The target was a four helix bundle protein from Nitrosopumilales.

Target sequence: MTVTKIAKLPVFLNKIIDDITVIALSSQMLELRFKKSLDDETKVYFQQIRNRCNVISKNIYENADKFPSRH

Starting nanobody, numbered sequentially along the chain: QVQLVESGGGLVQAGGSLRLSCAASGFIFGILTMAWFRRAPGKEREFVAAIYLRYGIPFYTDSVKGRFTISRDHAKNTVSLQMNSLRPEDTAVYYCAAVRGAREIDSEDNYWGQGTRVTVSA

The predicted pose of the binder on its target:
Amino acid sequence: MTVTKIAKLPVFLNKIIDDITVIALSSQMLELRFKKSLDDETKVYFQQIRNRCNVISKNIYENADKFPSRH
Amino acid sequence: QVQLVESGGGLVQAGGSLRLSCAASGFIFGILTMAWFRRAPGKEREFVAAIYLRYGIPFYTDSVKGRFTISRDHAKNTVSLQMNSLRPEDTAVYYCAAVRGAREIDSEDNYWGQGTRVTVSA
């Protein structure tokens, strides 16, 4: 199982990953709840939120080896 | 490589209950979210429920709130969907998905199981 394996990151990065992931999930849930009433511009804002969260998460994982004393 | 195996589907009468399970095996770094989707005949796959694995934070589509409960079992690397008060419109193939990082939960690039069939008779 994979969730416990991400604990190899420093604790502060794991907390950032958790917050970013919940923000992305919450944004997706809001978009799904209102999707029939959303105009195209609003859909773009939801996509921007998700894209930014994904980029931040990817950057943290790709640079994980640059943080010494990781467990 | 991750393998997801769904189980617990079957035939049940309206008003009944089923519990689906999704067992994850294999090695994947960074899986943070697991989700259930369903596909009814002739319809597109739709989101049912998701759980953020680290803290057990659940999310549900409106049509299943109060009837379905998603949960996780740390010891068994499984995620379950308890489905109560089933209705004929819940009839579908249910799929488990594993989501890496903050990826979109409905992405085709997620890890998907083969599905388990649920049929709710009137």

All structures and effects on binding are a prediction model's presumably sensible estimates, and none was measured.

## Step 1: Leu32

Changing the binder's leucine 32 to threonine left the ranking about the same. In CDR1, the leucine had rested against the target's Thr21, which the shorter threonine only grazed. New CDR3 contacts, including a backbone hydrogen bond to the target's Ser57, may have compensated. The starting design remained the baseline.

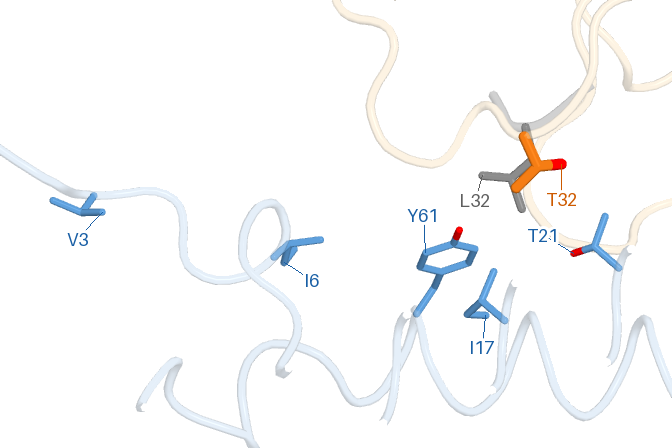
Leucine 32 (gray) to threonine (orange), with target residues including Ile17, Thr21 and Tyr61 in blue. Here and below, any dashes link polar atoms that lie close in one sampled model; only those that persist from model to model count as bonds in the text.

## Step 2: Ala102

Alanine 102 to glycine, in CDR3, ranked better and became the baseline. Alanine had packed against the target's Cys53 and Asn54, whereas glycine made a backbone hydrogen bond to Thr21. The pose shifted: the binder's Gly30 and Arg100 engaged the target's Tyr61, and Gly101 bonded to the target's Ser57, although the binder's Phe29 and Tyr55 lost some packing. Removing the methyl group probably let the loop backbone settle closer to the helices.

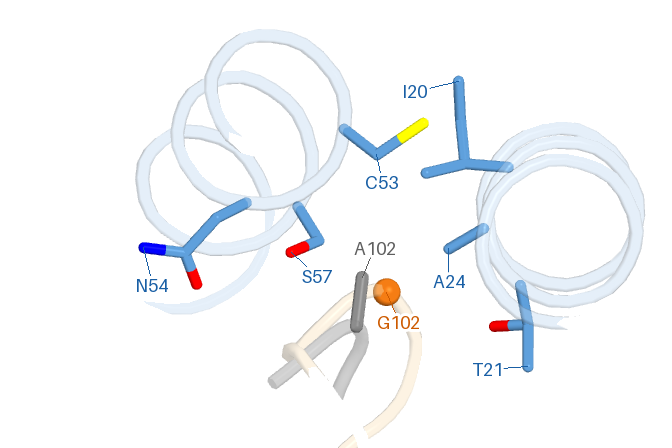
Alanine 102 to glycine, with the target's Thr21, Cys53, Asn54 and Ser57.

## Step 3: Phe59

Phenylalanine 59 to valine was predicted to be very harmful and was dropped. The CDR2 ring had covered the target's Leu25 and Met29, and with valine the binder could not be placed reliably. A short, branched side chain probably could not reach across this hydrophobic patch.

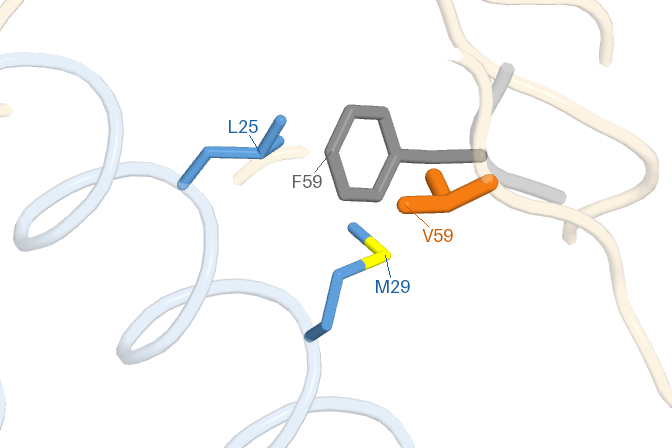
Phenylalanine 59 to valine, with the target's Leu25 and Met29.

## Step 4: Tyr52

Predicted affinity increased with tyrosine 52 to histidine, which was carried forward. This CDR2 tyrosine had hydrogen-bonded to the target's Asp18 and leaned on Thr21 and Leu25. Histidine bonded to the Asp18 backbone and lay against Asp18, Thr21 and Val22. The smaller ring may have seated the loop better, since the binder's Tyr55 also gained a hydrogen bond to the target's Asp19.

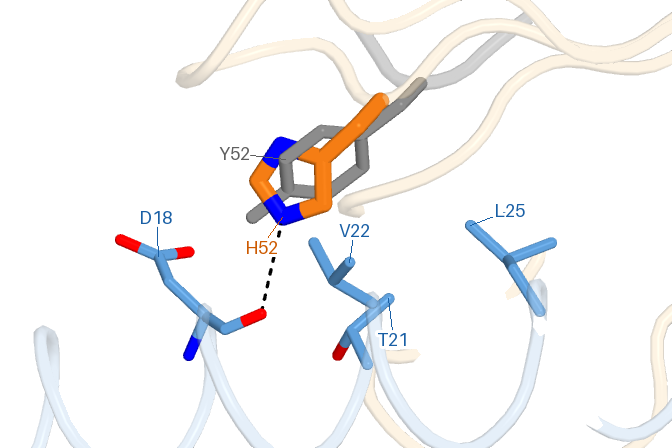
Tyrosine 52 to histidine, with the target's Asp18, Thr21, Val22 and Leu25.

## Step 5: Arg54

Arginine 54 to histidine was predicted to be harmless but no improvement, so the baseline kept arginine. From CDR2, arginine touched the target's Asn14 and formed a salt bridge with Asp18. Histidine held Asp18 through packing and a hydrogen bond, apparently an adequate substitute for the charge pair.

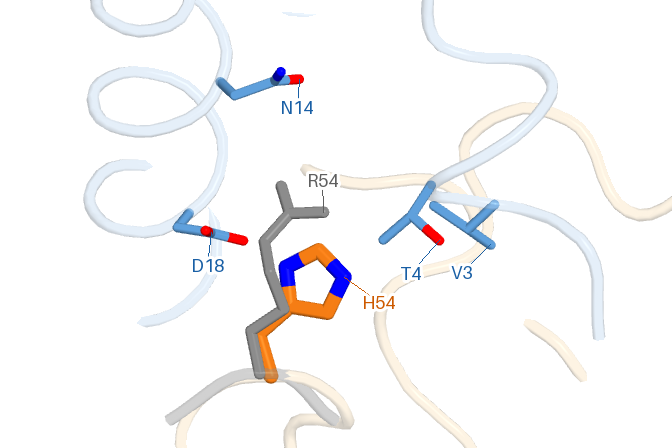
Arginine 54 to histidine, with the target's Asn14 and Asp18.

## Step 6: Ile105

Isoleucine 105 to leucine, in CDR3, ranked level with the baseline and was not kept. Both isomers lay against the target's Leu25 and Gln28. Both also bonded to Gln28 through the backbone, an interaction that needs no particular side chain.

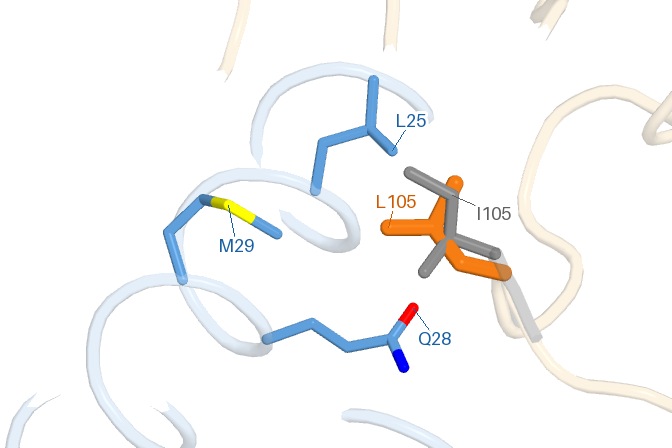
Isoleucine 105 to leucine, with the target's Leu25, Gln28 and Met29.

## Step 7: Gly101

With glycine 101 to threonine the design ranked worse, and glycine stayed. Threonine packed against the target's Tyr61, but this CDR3 position lost its backbone hydrogen bond to Ser57. The binder's Gly30 and Arg100 also let go of Tyr61, suggesting that the added side chain displaced more useful partners.

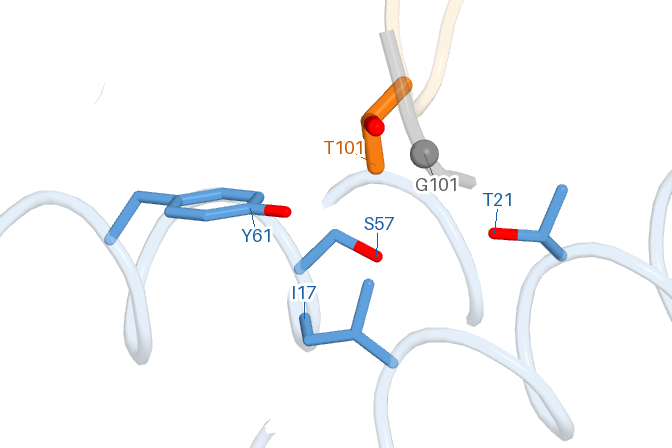
Glycine 101 to threonine, with the target's Ser57 and Tyr61.

## Step 8: Tyr55

Tyrosine 55 to lysine was predicted to be helpful and entered the baseline. Lysine preserved this CDR2 position's packing against the target's Asp18 and Val22, while giving up the hydrogen bond to Asp19. Elsewhere, the binder's Arg100 gained a hydrogen bond to the backbone of the target's Asn54. A positive charge plausibly suited the neighboring aspartates, although the lysine formed no salt bridge in this design.

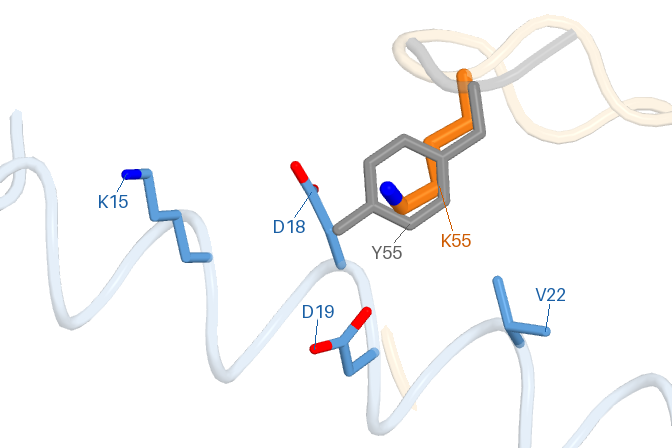
Tyrosine 55 to lysine, with the target's Asp18, Asp19 and Val22.

## Step 9: Gly102

Reverting glycine 102 to alanine decreased predicted affinity, so the baseline held. Glycine's backbone had bonded to both Thr21 and Asn54 of the target, bridging two helices. Alanine packed against Cys53 and Asn54 and still bonded to Asn54, but lost the link to Thr21. As in step 2, even a methyl group seemed too much here.

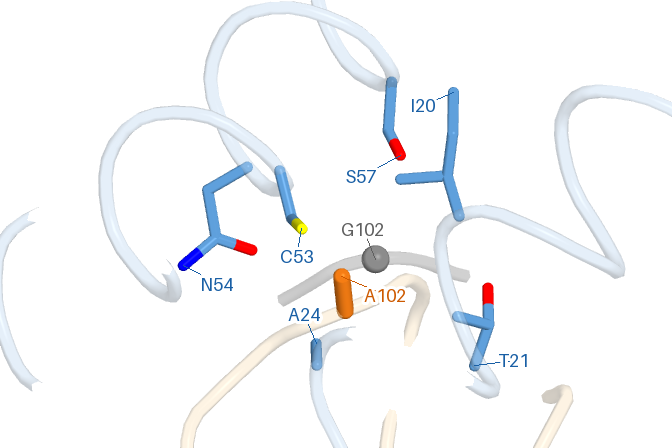
Glycine 102 to alanine, with the target's Thr21, Cys53 and Asn54.

## Step 10: Ile105

Isoleucine 105 to leucine, retried on the newer baseline, again made little difference to the ranking and was not adopted. Contacts with the target's Leu25 and Gln28 persisted. A salt bridge appeared between the binder's Lys55 and the target's Asp19, without evident benefit.

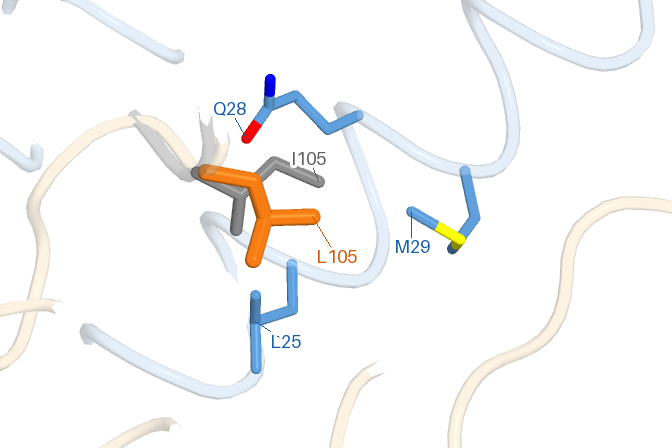
Isoleucine 105 to leucine, shown with Leu25, Gln28 and Met29 of the target.

## Step 11: Arg54

Arginine 54 to lysine ranked far worse and was discarded. Lysine retained the salt bridge to the target's Asp18 but no longer touched Asn14, and the binder's Arg100 and Gly102 lost their bonds to the backbone of the target's Asn54. Histidine had also lacked the Asn14 contact, harmlessly, on an earlier baseline, so the local contacts did not explain the drop. Perhaps a flat, hydrogen-bonding group, common to arginine and histidine, mattered more than charge.

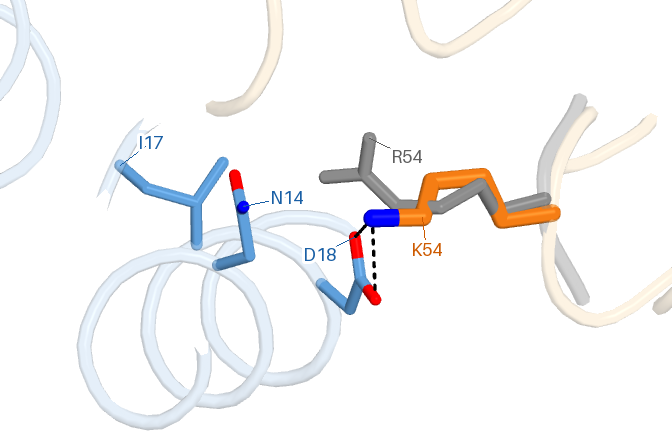
Arginine 54 to lysine, with the target's Asn14, Ile17 and Asp18.

## Step 12: Arg103

Predicted affinity decreased sharply with arginine 103 to glutamate, and the baseline stood. This CDR3 arginine had only brushed the target's Gln28, Asn54 and Ser57. Glutamate made a hydrogen bond to Asn54, while the binder's Arg100 lost its bonds to that same residue. Reversing the charge may have disrupted the loop's polar network, even from a position with little direct contact.

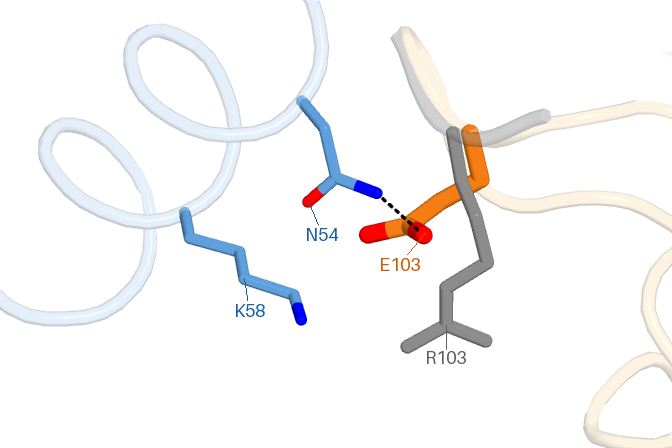
Arginine 103 to glutamate, with the target's Asn54 and Lys58.

## Step 13: Gly102

Glycine 102 to serine was predicted to be harmful and was left out. The backbone bonds to the target's Thr21 and Asn54 gave way to glancing contacts, and the pose shifted. Polar serine and nonpolar alanine both fell short of glycine, which pointed to limited room or a need for backbone flexibility.

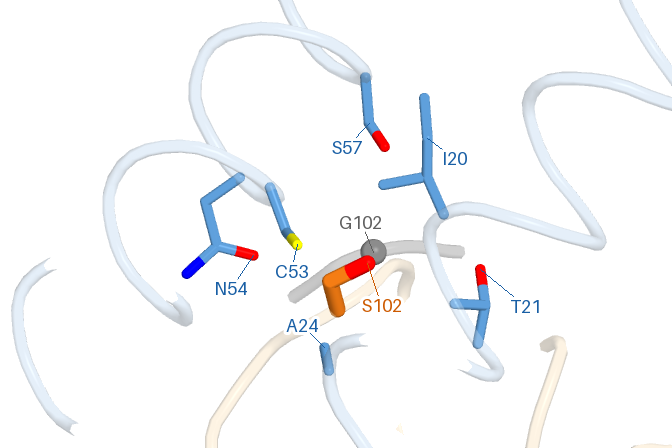
Glycine 102 to serine, with the target's Ile20, Thr21, Asn54 and Ser57.

## Step 14: Phe29

Phenylalanine 29 to valine, in CDR1, ranked far worse and was rejected. In the baseline, the ring nestled among the target's Ile6, Ala7, Leu9, Tyr61 and Ala64. Valine found no lasting contact, and the binder's adjacent Gly30 lost its bond to Tyr61. The ring probably anchored this end of the interface.

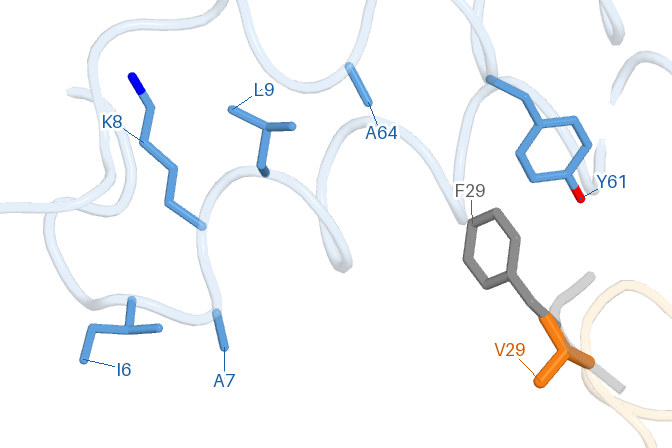
Phenylalanine 29 to valine, with the target's Ile6, Ala7, Leu9, Tyr61 and Ala64.

## Step 15: Phe29

Changing phenylalanine 29 to serine decreased predicted affinity, leaving the baseline in place. Serine merely skimmed the target's Lys5, Ile6 and Ala7, and the binder's Gly30 again lost its hydrogen bond. A small polar group was presumably a poor match for the hydrophobic surface the ring had covered.

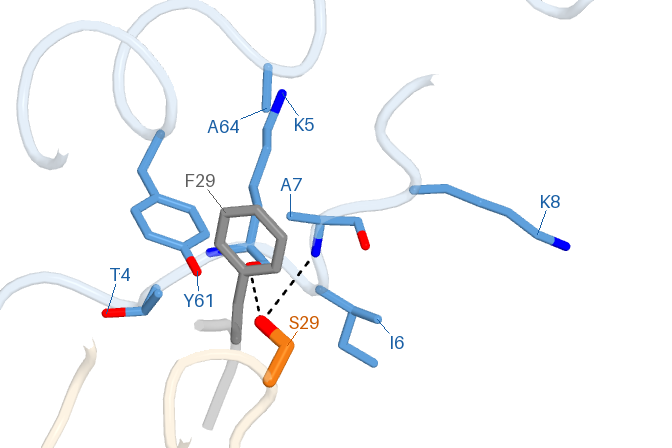
Phenylalanine 29 to serine, with the target's Lys5, Ile6, Ala7 and Tyr61.

## Step 16: Gly101

Glycine 101 to alanine ranked worse and was set aside. The backbone bond to the target's Ser57 disappeared, alanine made no stable contact in return, and the pose moved. Threonine had lost the same bond, so this stretch of CDR3 probably needed glycine to approach the helix.

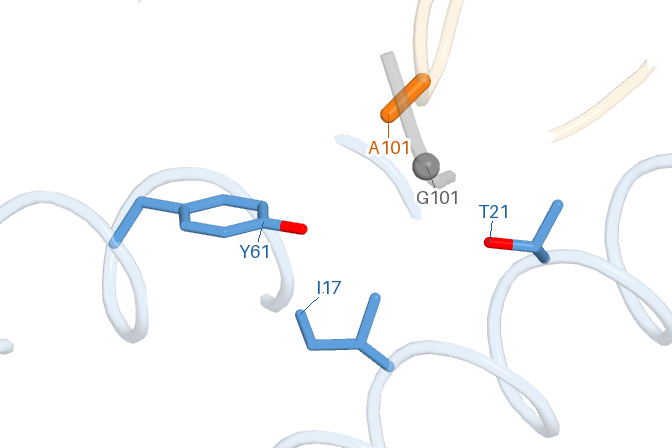
Glycine 101 to alanine, with the target's Ile17, Thr21 and Tyr61.

## Step 17: Phe29

Phenylalanine 29 to alanine was predicted to be harmful, so phenylalanine remained. Of the ring's broad packing, only a faint touch on the target's Ala7 survived. Lost hydrophobic contact could account for all three replacements here, though it did not explain why valine fared worst.

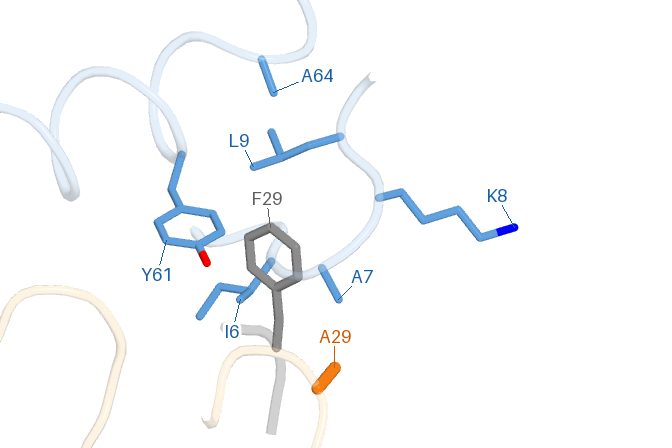
Phenylalanine 29 to alanine, with the target's Ile6, Ala7, Leu9 and Tyr61.

## Step 18: Gly30

Predicted affinity decreased with glycine 30 to valine, which was not retained. This CDR1 position traded its backbone hydrogen bond to the target's Tyr61 for packing against Ile6. The binder's His52 and Arg100 also lost bonds to the target backbone, suggesting that the extra bulk disturbed the fit well beyond CDR1.

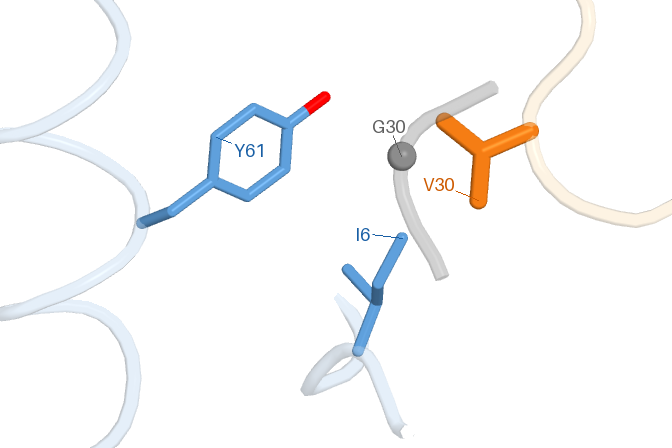
Glycine 30 to valine, with the target's Ile6 and Tyr61.

## The final design and what the target wanted

The best design was the baseline set in step 8, carrying alanine 102 to glycine, tyrosine 52 to histidine and tyrosine 55 to lysine. It ranked far better than the start, and its interface was predicted with moderate confidence.

Final sequence: QVQLVESGGGLVQAGGSLRLSCAASGFIFGILTMAWFRRAPGKEREFVAAIHLRKGIPFYTDSVKGRFTISRDHAKNTVSLQMNSLRPEDTAVYYCAAVRGGREIDSEDNYWGQGTRVTVSA

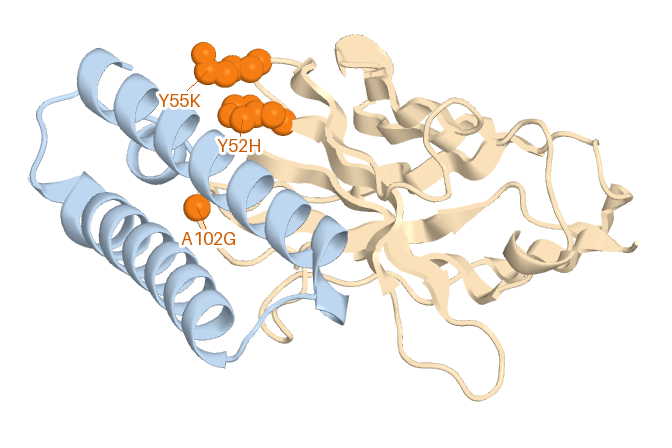
The final complex, with the target pale blue, the binder pale orange and the side chains that differ from the start as orange spheres.

The predictions favored large aromatic side chains on two hydrophobic patches: the binder's Phe29 against the target's Ile6, Ala7, Leu9, Tyr61 and Ala64, and Phe59 against the target's Leu25 and Met29. They favored glycine at binder positions 30, 101 and 102, where the backbone itself bonded to the target's helices.

Around the target's Asp18, the preferred CDR2 had histidine at 52, lysine at 55 and arginine at 54, where histidine also served on an earlier baseline. In CDR3, position 105 accepted either isoleucine or leucine. The binder's Arg100 bonded to the target's Asn54 and Ser57, though it was never itself replaced.

The predictions argued against shrinking either phenylalanine, adding side chains to those glycines, or placing lysine at binder position 54 or glutamate at 103.